Student: The target is an NAD(P)-binding domain-containing protein: MANPILVTGGTGDLGREVVRRLAAEDRRVRVMSRRPRPADVRHEWARCDLKTGDGLAEAVDGVSAIIHCASTLGRRDEQVTRNLVEAAKRAGDPHVVYISIVGIDVIRFFYYNEKLASEKVIEESGLPWTVLRATQFHELVARASSAQRRLPVTIMPSGFRFQPVSTGDVADRLVALASGEPSGRVADMGGPEVRSARDLAEAYQRSVGRRKPIVSLWVPGKAARAFRAGGNLTPENATGVGTFEEFLSTRV
The starting minibinder is: MNLSEEQKRKLKPFLKILREFGMDDDDIEFLFMMFVALGFDDGDNDEDLYDDAMDFYESFIKEND

Predicted complex (target, then binder):
């Protein structure tokens, strides 16, 4: 007689890994999505538009915890999170577990500002809450190259480094946090290695058997300067174990 | 605060070139966000600049669709 765990963004890269793990533990999982239920889905499905609130009351009904993975690349993340929090408060104060990003308080640009604002909405909500900040996912790092697959060169931001982390490792952490006591802001989580954008692009090209010139482009601005200073890294918290090459061998 | 008319004029042929190389709209949006938003962003007025850039991008997609 366990209440379901709601997963927002449950069809995305991270959310799918969270859902798989909850199902493997025989936990009731409810996936929130704007899309209609797929034909062969075994878990509960809540069709919901977080921006408008359509279907939101039904989505949160009876849940014991919410793992909030949904993101709009900063374009309304605060408002979406506010809508979720207000519905959760009316539904009996489930434990809200939020996936955030390392460095959002030292790198200032629109996307990170929305993530930081979303953290504050959750922290000030009165709900039981936990926030995990992770470094960039393998999928995002790979997409920086794969999005350019049709171009004659690959352009990478000069001087940027990343600490790519496995969505599987992050999902393991989120499921554990959702099953535990509300913990507030927990330690950051990074992947096993700090690597340059160029090195990661080269690794990607090797994995797909391509050889294109990689061109470094200098990006001006305060946010880019903070990235070059390593504001997005957490080398002291390299607790993820999956490597970028392991990801590329199974997912590219 | 807002993208200048000169900035919009300079961006339009770049976005058109990416589309002509066969990039889908989601990949173009990803690169636009990665390079343009970071390059124009100064922190305290991020949301206004982001909204202007997204409005311009969405207008460009609609016009060239």
């Amino acid at each position: 007689m366990a209440n379901p765990i709601l997963v927002t963004g449950g069809t995305g890269d991270l959310g799918r890994e969270v859902v798989r793990r909850l199902a493997a533990e025989d936990r009731r999982v409810r996936v929130m999505s704007r899309r209609p239920r797929p034909a062969d889905v075994r878990h509960e499905w809540a069709r919901c538009d977080l921006k408008t609130g359509d279907g939101l009351a039904e989505a949160v009904d009876g849940v014991s915890a919410i793992i909030h993975c949904a993101s709009t690349l900063g374009r309304r993340d605060e408002q979406v999170t506010r809508n979720l929090v207000e519905a959760a408060k009316r539904a009996g104060d489930p434990h809200v577990v939020y996936i955030s990003i390392v460095g959002i308080d030292v790198i200032r640009f629109f996307y990170y500002n929305e993530k930081l604002a979303s953290e504050k909405v959750i922290e000030e909500s009165g709900l039981p809450w936990t926030v995990l900040r992770a470094t960039q996912f393998h999928e995002l790092v790979a997409r920086a190259s794969s999005a350019q697959r049709r171009l004659p060169v690959t352009i990478m931001p000069s001087g940027f480094r990343f600490q790519p982390v496995s969505t599987g490792d992050v999902a393991d952490r989120l499921v554990a946090l959702a099953s535990g006591e509300p913990s507030g802001r927990v330690a950051d989580m990074g992947g096993p290695e700090v690597r340059s954008a160029r090195d990661l692009a080269e690794a990607y090209q090797r994995s797909v058997g391509r050889r294109k010139p990689i061109v470094s482009l200098w990006v001006p601005g305060k946010a880019a300067r903070a990235f070059r200073a390593g504001g997005n890294l957490t080398p002291e918290n390299a607790t993820g174990v999956g490597t970028f090459e392991e990801f590329l061998s199974t997912r590219v | 605060m807002n993208l200048s008319e000169e900035q919009k004029r300079k961006l339009k042929p770049f976005l058109k070139i990416l589309r002509e190389f066969g990039m889908d709209d989601d990949d173009i949006e990803f690169l636009f966000m990665m390079f343009v938003a970071l390059g124009f962003d100064d922190g305290d007025n991020d949301e206004d600049l982001y909204d202007d850039a997204m409005d311009f991008y969405e207008s460009f997609i609609k016009e060239n669709d």

Tutor: All structures and binding effects here are computed, not measured.

Student: What happens with methionine in place of the binder's Leu31, leucine in place of Met33 and alanine in place of Glu58?

Tutor: The modelled interaction is about unchanged, so we keep the starting sequence as the working design. Met31 holds the target's Gln148 but loses Ala147, Leu33 only grazes its Phe110 and Leu73, and Ala58 gives up a salt bridge to its Arg75. A new bridge from binder Asp24 to target Arg149 may compensate.

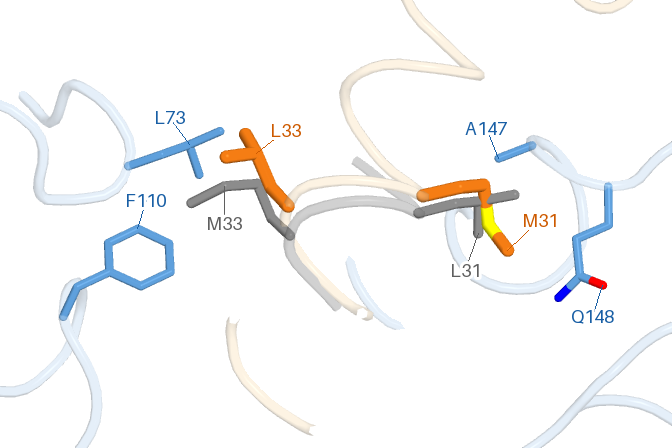
Methionine at 31 and leucine at 33 near target Leu73, Phe110, Ala147 and Gln148, with old side chains gray, new ones orange and target residues blue. The close-ups each come from a single predicted structure, whose polar contacts are dashed; a bond that most other predictions lack is treated as absent in the text.

Student: How about leucine in place of Asp26, glycine in place of Asp27, serine in place of Asp41 and arginine in place of Tyr50?

Tutor: That is a far poorer predicted binder, with no reliable placement on the target. Asp27 had paired with the target's Arg143 and Arg149, and Tyr50 had rested on its Arg75 and Phe110. Removing acids and adding arginine plausibly suits this positive surface badly, though no single substitution can be blamed.

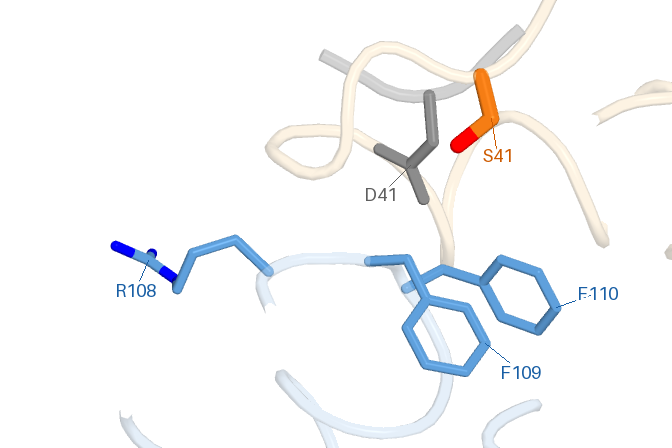
Serine at 41, overlaid on the earlier pose, near target Arg108, Phe109 and Phe110.

Student: And tyrosine in place of Met34, with serine in place of Asp46?

Tutor: It scores level with the working design, which stays. Tyr34 brushes the target's Tyr111 and Leu140, where methionine had no stable contact. Ser46 still touches target Phe110 but loses Phe109 and the hydrogen bonds to Phe110 and Asn113, suggesting those bonds are dispensable.

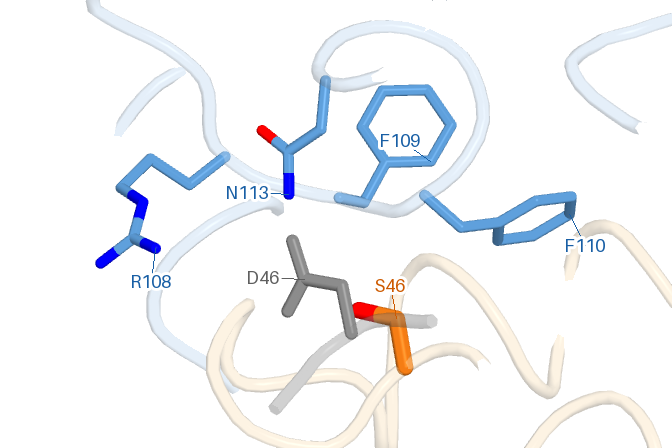
Serine at 46 beside target Arg108, Phe109, Phe110 and Asn113.

Student: What about tyrosine in place of Phe21, phenylalanine in place of Leu38 and serine in place of Asp41?

Tutor: The modelled interaction gets stronger, and this becomes the working design. Phe38 keeps leucine's contacts with target Phe109, Phe160 and Phe227 and adds Ala223 and Ala224, so the ring may fill this hydrophobic pocket better. Tyr21 stays against target Leu151 and Pro152, while Ser41 keeps Phe109 but drops a hydrogen bond to the target backbone. The credit belongs to the set.

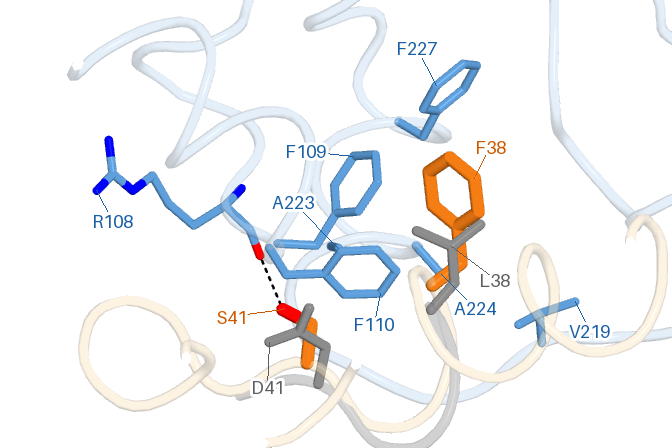
Phenylalanine at 38 and serine at 41 among target Phe109, Phe110, Ala223, Ala224 and Phe227.

Student: Next, isoleucine in place of Leu18, glutamate in place of Asp24, leucine in place of Phe30 and alanine in place of Gly43?

Tutor: This variant scores far below the working design, and its position on the target is uncertain. Leu18 had touched the target's Leu151, Asp24 its Arg149, Phe30 its Leu140 and Arg143, and Gly43 its Asn113. The substitutions look mild, but losing a broad ring or altering side-chain branching could spoil a close fit.

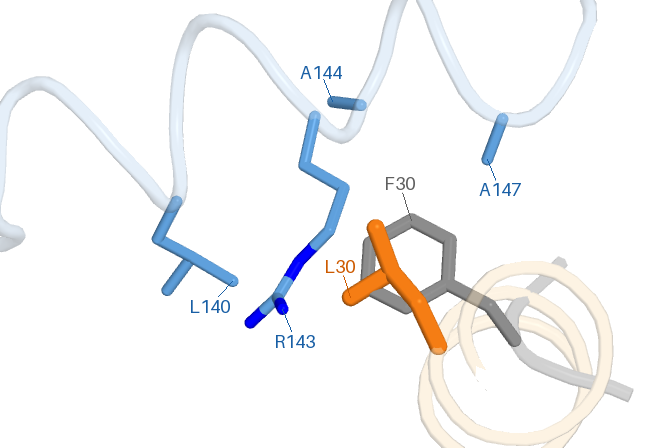
Leucine at 30 facing target Leu140, Arg143, Ala144 and Ala147.

Student: What of serine in place of Glu20, proline in place of Asp24, leucine in place of Gly39 and leucine in place of Asp46?

Tutor: They give a better predicted binder, which we carry forward. Leu46 lies against the target's Arg108 as well as Phe110, plausibly covering their nonpolar surfaces. Pro24 gives up the Arg149 salt bridge, and Ser20 and Leu39 make no lasting contact. Elsewhere, binder Phe30 gains target Ala147, Phe38 gains Val219 and Asp42 hydrogen-bonds to the Lys222 backbone, although Ser41 leaves Phe109.

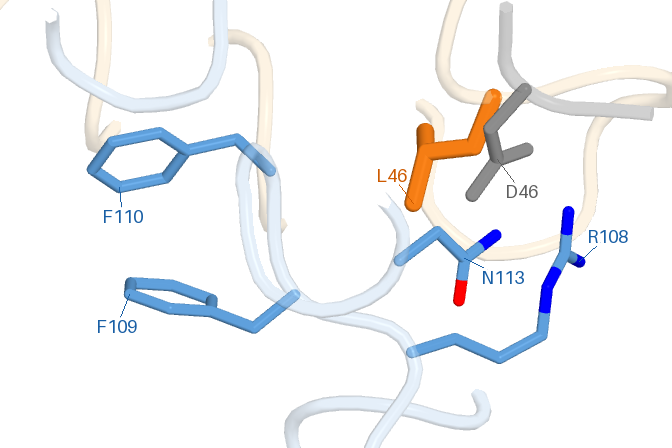
Leucine at 46 near target Arg108, Phe109, Phe110 and Asn113.

Student: Suppose we put tyrosine in place of Leu18, arginine in place of Phe38 and glutamate in place of Tyr50?

Tutor: The modelled interaction gets much weaker. Arg38 loses the target's Phe160, Ala223, Ala224 and Phe227, and a charge probably suits that oily pocket poorly. Glu50 keeps target Phe110 but loses Arg75 and a hydrogen bond to the Leu73 backbone. Tyr18 still meets target Leu151.

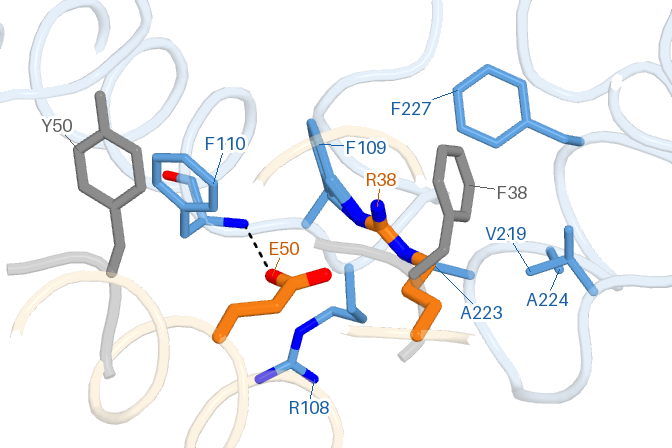
Arginine at 38 and glutamate at 50 with target Phe109, Phe110, Val219, Ala223, Ala224 and Phe227.

Student: And serine in place of both Gly43 and Ala53?

Tutor: The pair scores above the working design and replaces it. Ser43 keeps glycine's backbone hydrogen bond to target Arg108, and position 53 remains off the interface, so their own contacts don't explain the gain. Binder Met33 now rests on target Leu73, and Asp42 on Lys222, perhaps through a small shift in fit.

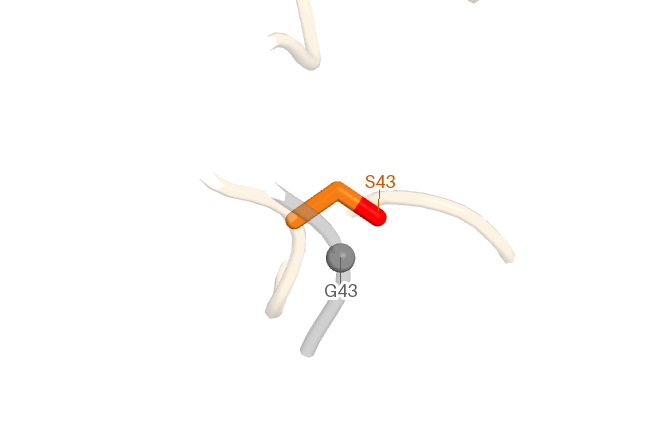
Serine at 43, with no target residue near enough to be drawn.

Student: What comes of valine in place of Met23 and glutamate in place of Ser59?

Tutor: A better predicted binder, and our new working design. Val23 only skims the target's Ala147, Arg150 and Leu151, whereas methionine sat against the latter two. Position 59 has no stable contact either way. Extra negative charge might suit the arginine-rich surface, but the contacts leave the gain unexplained.

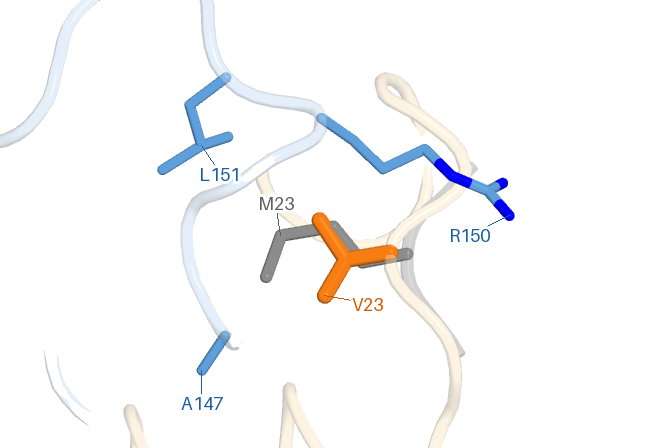
Valine at 23 beside target Ala147, Arg150 and Leu151.

Student: How about lysine in place of Glu47 and histidine in place of Tyr50?

Tutor: The modelled interaction hardly changes, and neither is kept. Both new side chains still lie against the target's Phe110, though Lys47 loses glutamate's hydrogen bond to Asn113. Covering that ring may matter more than the bond.

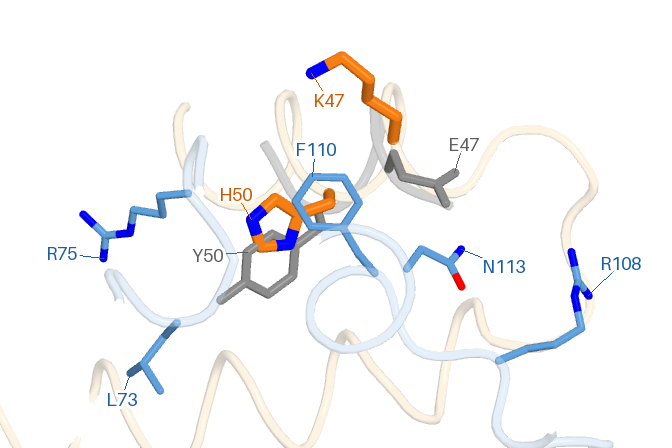
Lysine at 47 and histidine at 50 near target Arg75, Phe110 and Asn113.

Student: Then phenylalanine in place of Val23, valine in place of Leu46, lysine in place of Glu47 and serine in place of Asp51?

Tutor: That scores well below the working design. Val46 loses target Arg108 and Phe109, and Ser51 only brushes Arg75. Phe23 presses on target Arg150 and Leu151, perhaps crowding its neighbours, since binder Leu18, Tyr21 and Leu31 lose contacts. Lys47 trades target Phe110 and Asn113 for a salt bridge to Glu114, which doesn't rescue the variant.

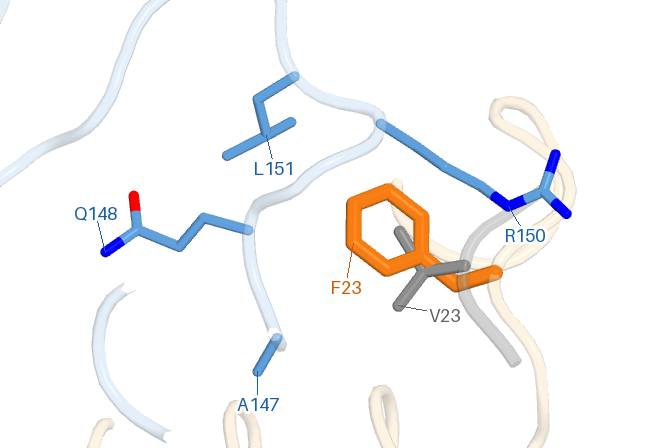
Phenylalanine at 23 near target Ala147, Gln148, Arg150 and Leu151.

Student: What about isoleucine in place of Asp42 and asparagine in place of Leu46?

Tutor: The modelled interaction becomes far weaker. Ile42 touches the target's Pro220 instead of Gly221 and Lys222, losing the hydrogen bond, and Asn46 lets go of its Arg108, Phe109 and Phe110. Binder Asp44 gains a salt bridge to target Lys222, but Phe38 loses Phe109 and Ala224. Nearby residues may help keep that ring seated.

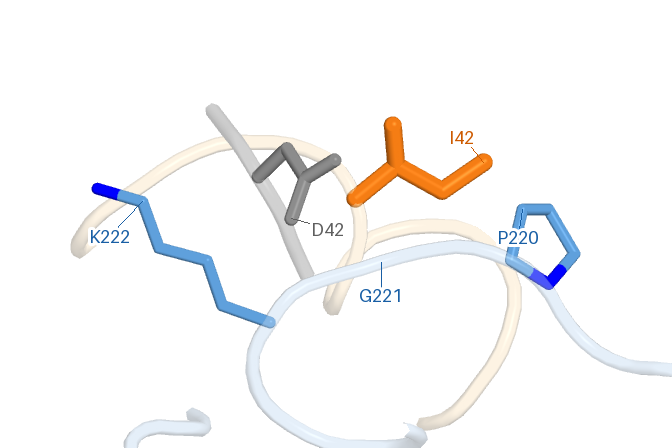
Isoleucine at 42 beside target Pro220, Gly221 and Lys222.

Student: And tryptophan in place of both Met33 and Ser41?

Tutor: It is a much poorer predicted binder. Trp33 adds target Phe110, Tyr111 and a hydrogen bond to the Leu73 backbone, while Trp41 swaps a backbone hydrogen bond to Arg108 for contact with Pro220. Meanwhile binder Phe38 loses target Phe109, Ala224 and Phe227, so the added bulk may pry it from its pocket.

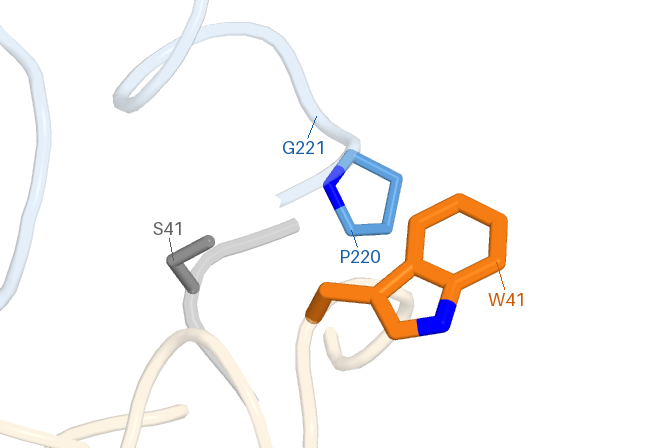
Tryptophan at 41 near target Pro220 and Gly221, with the old binder overlaid on the new pose.

Student: What happens with methionine in place of Asp27, threonine in place of Glu47 and glutamate in place of Met54?

Tutor: The variant scores far below the working design and has no dependable binding position. Asp27 had formed a salt bridge with the target's Arg143, Glu47 had touched its Phe110 and Asn113, and Met54 its Arg75. Both variants lacking Asp27 fare badly, which hints that the bridge matters, though both carry other substitutions.

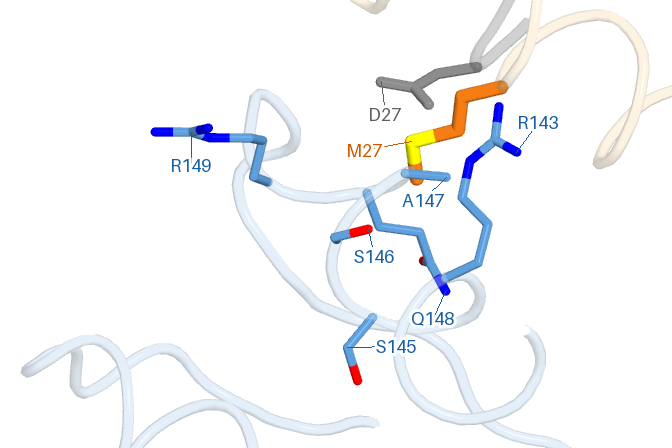
Methionine at 27, overlaid on the earlier pose, near target Arg143, Ala147 and Arg149.

Student: How about glutamate in place of Phe30, proline in place of Asp42, aspartate in place of Glu47 and glutamate in place of Asp51?

Tutor: A far poorer predicted binder results, with no trustworthy placement. Phe30 had covered target Leu140, Arg143, Ala144 and Ala147, a largely nonpolar patch that glutamate probably suits badly. Proline could also distort the binder loop that met target Lys222. The acid swaps at 47 and 51, near target Phe110, can't be judged separately.

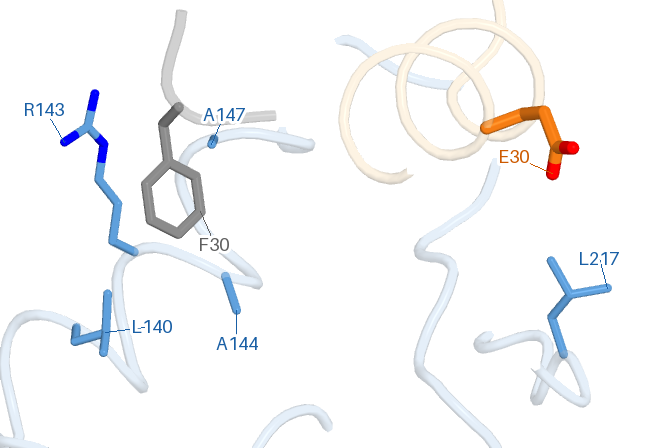
Glutamate at 30, overlaid on the earlier pose, facing target Leu140, Arg143, Ala144 and Ala147.

Student: And histidine in place of Leu31, leucine in place of Phe38, glutamate in place of Leu46 and glutamine in place of Glu47?

Tutor: The modelled interaction weakens sharply. Leu38 merely grazes the target's Val219 and Ala223, leaving the pocket's aromatic rings untouched. Glu46 loses target Arg108, and Gln47 loses Asn113. His31 and Glu46 gain hydrogen bonds to the target backbone at Ala147 and Phe110, but these apparently can't replace the lost packing.

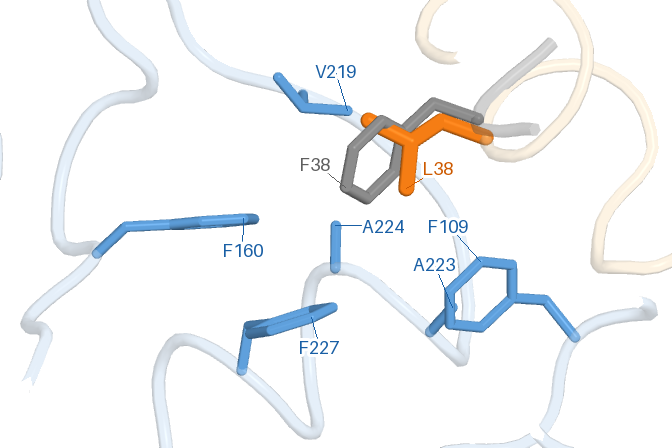
Leucine at 38 among target Phe109, Phe160, Val219, Ala223, Ala224 and Phe227.

Student: Which design is best overall?

Tutor: The working design that gained Val23 and Glu59. It also carries Ser20, Tyr21, Pro24, Phe38, Leu39, Ser41, Ser43, Leu46 and Ser53, and is a far better predicted binder than the start, with a confidently modelled interface.

Its sequence is: MNLSEEQKRKLKPFLKILRSYGVPDDDIEFLFMMFVAFLFSDSDNLEDLYDDSMDFYEEFIKEND

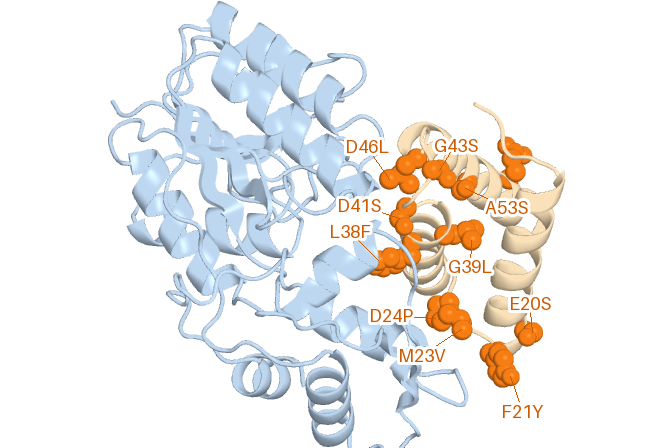
The final complex, with the target pale blue, the binder pale orange and side chains that differ from the start as orange spheres.

Student: So what does this target want from a binder?

Tutor: The predictions favor well-fitted hydrophobic side chains edged by acids, although no substitution is tested alone. They favor phenylalanine at binder position 38, in the target pocket lined by Phe109, Phe160 and Phe227, and at 30, over target Leu140 and Ala144. Binder Leu46 and a ring at 50 cover target Phe110, while Leu18 and an aromatic residue at 21 meet target Leu151.

Among polar contacts, they favor binder Asp27 paired with target Arg143, Asp42 by target Lys222, and small residues at 41 and 43, whose backbones bond to target Arg108. They disfavor charged or smaller side chains at 30 and 38, losing the acids at 27 and 42, and bulky rings at 23, 33 and 41. Above all, they argue against gaining new contacts at the cost of unseating Phe38.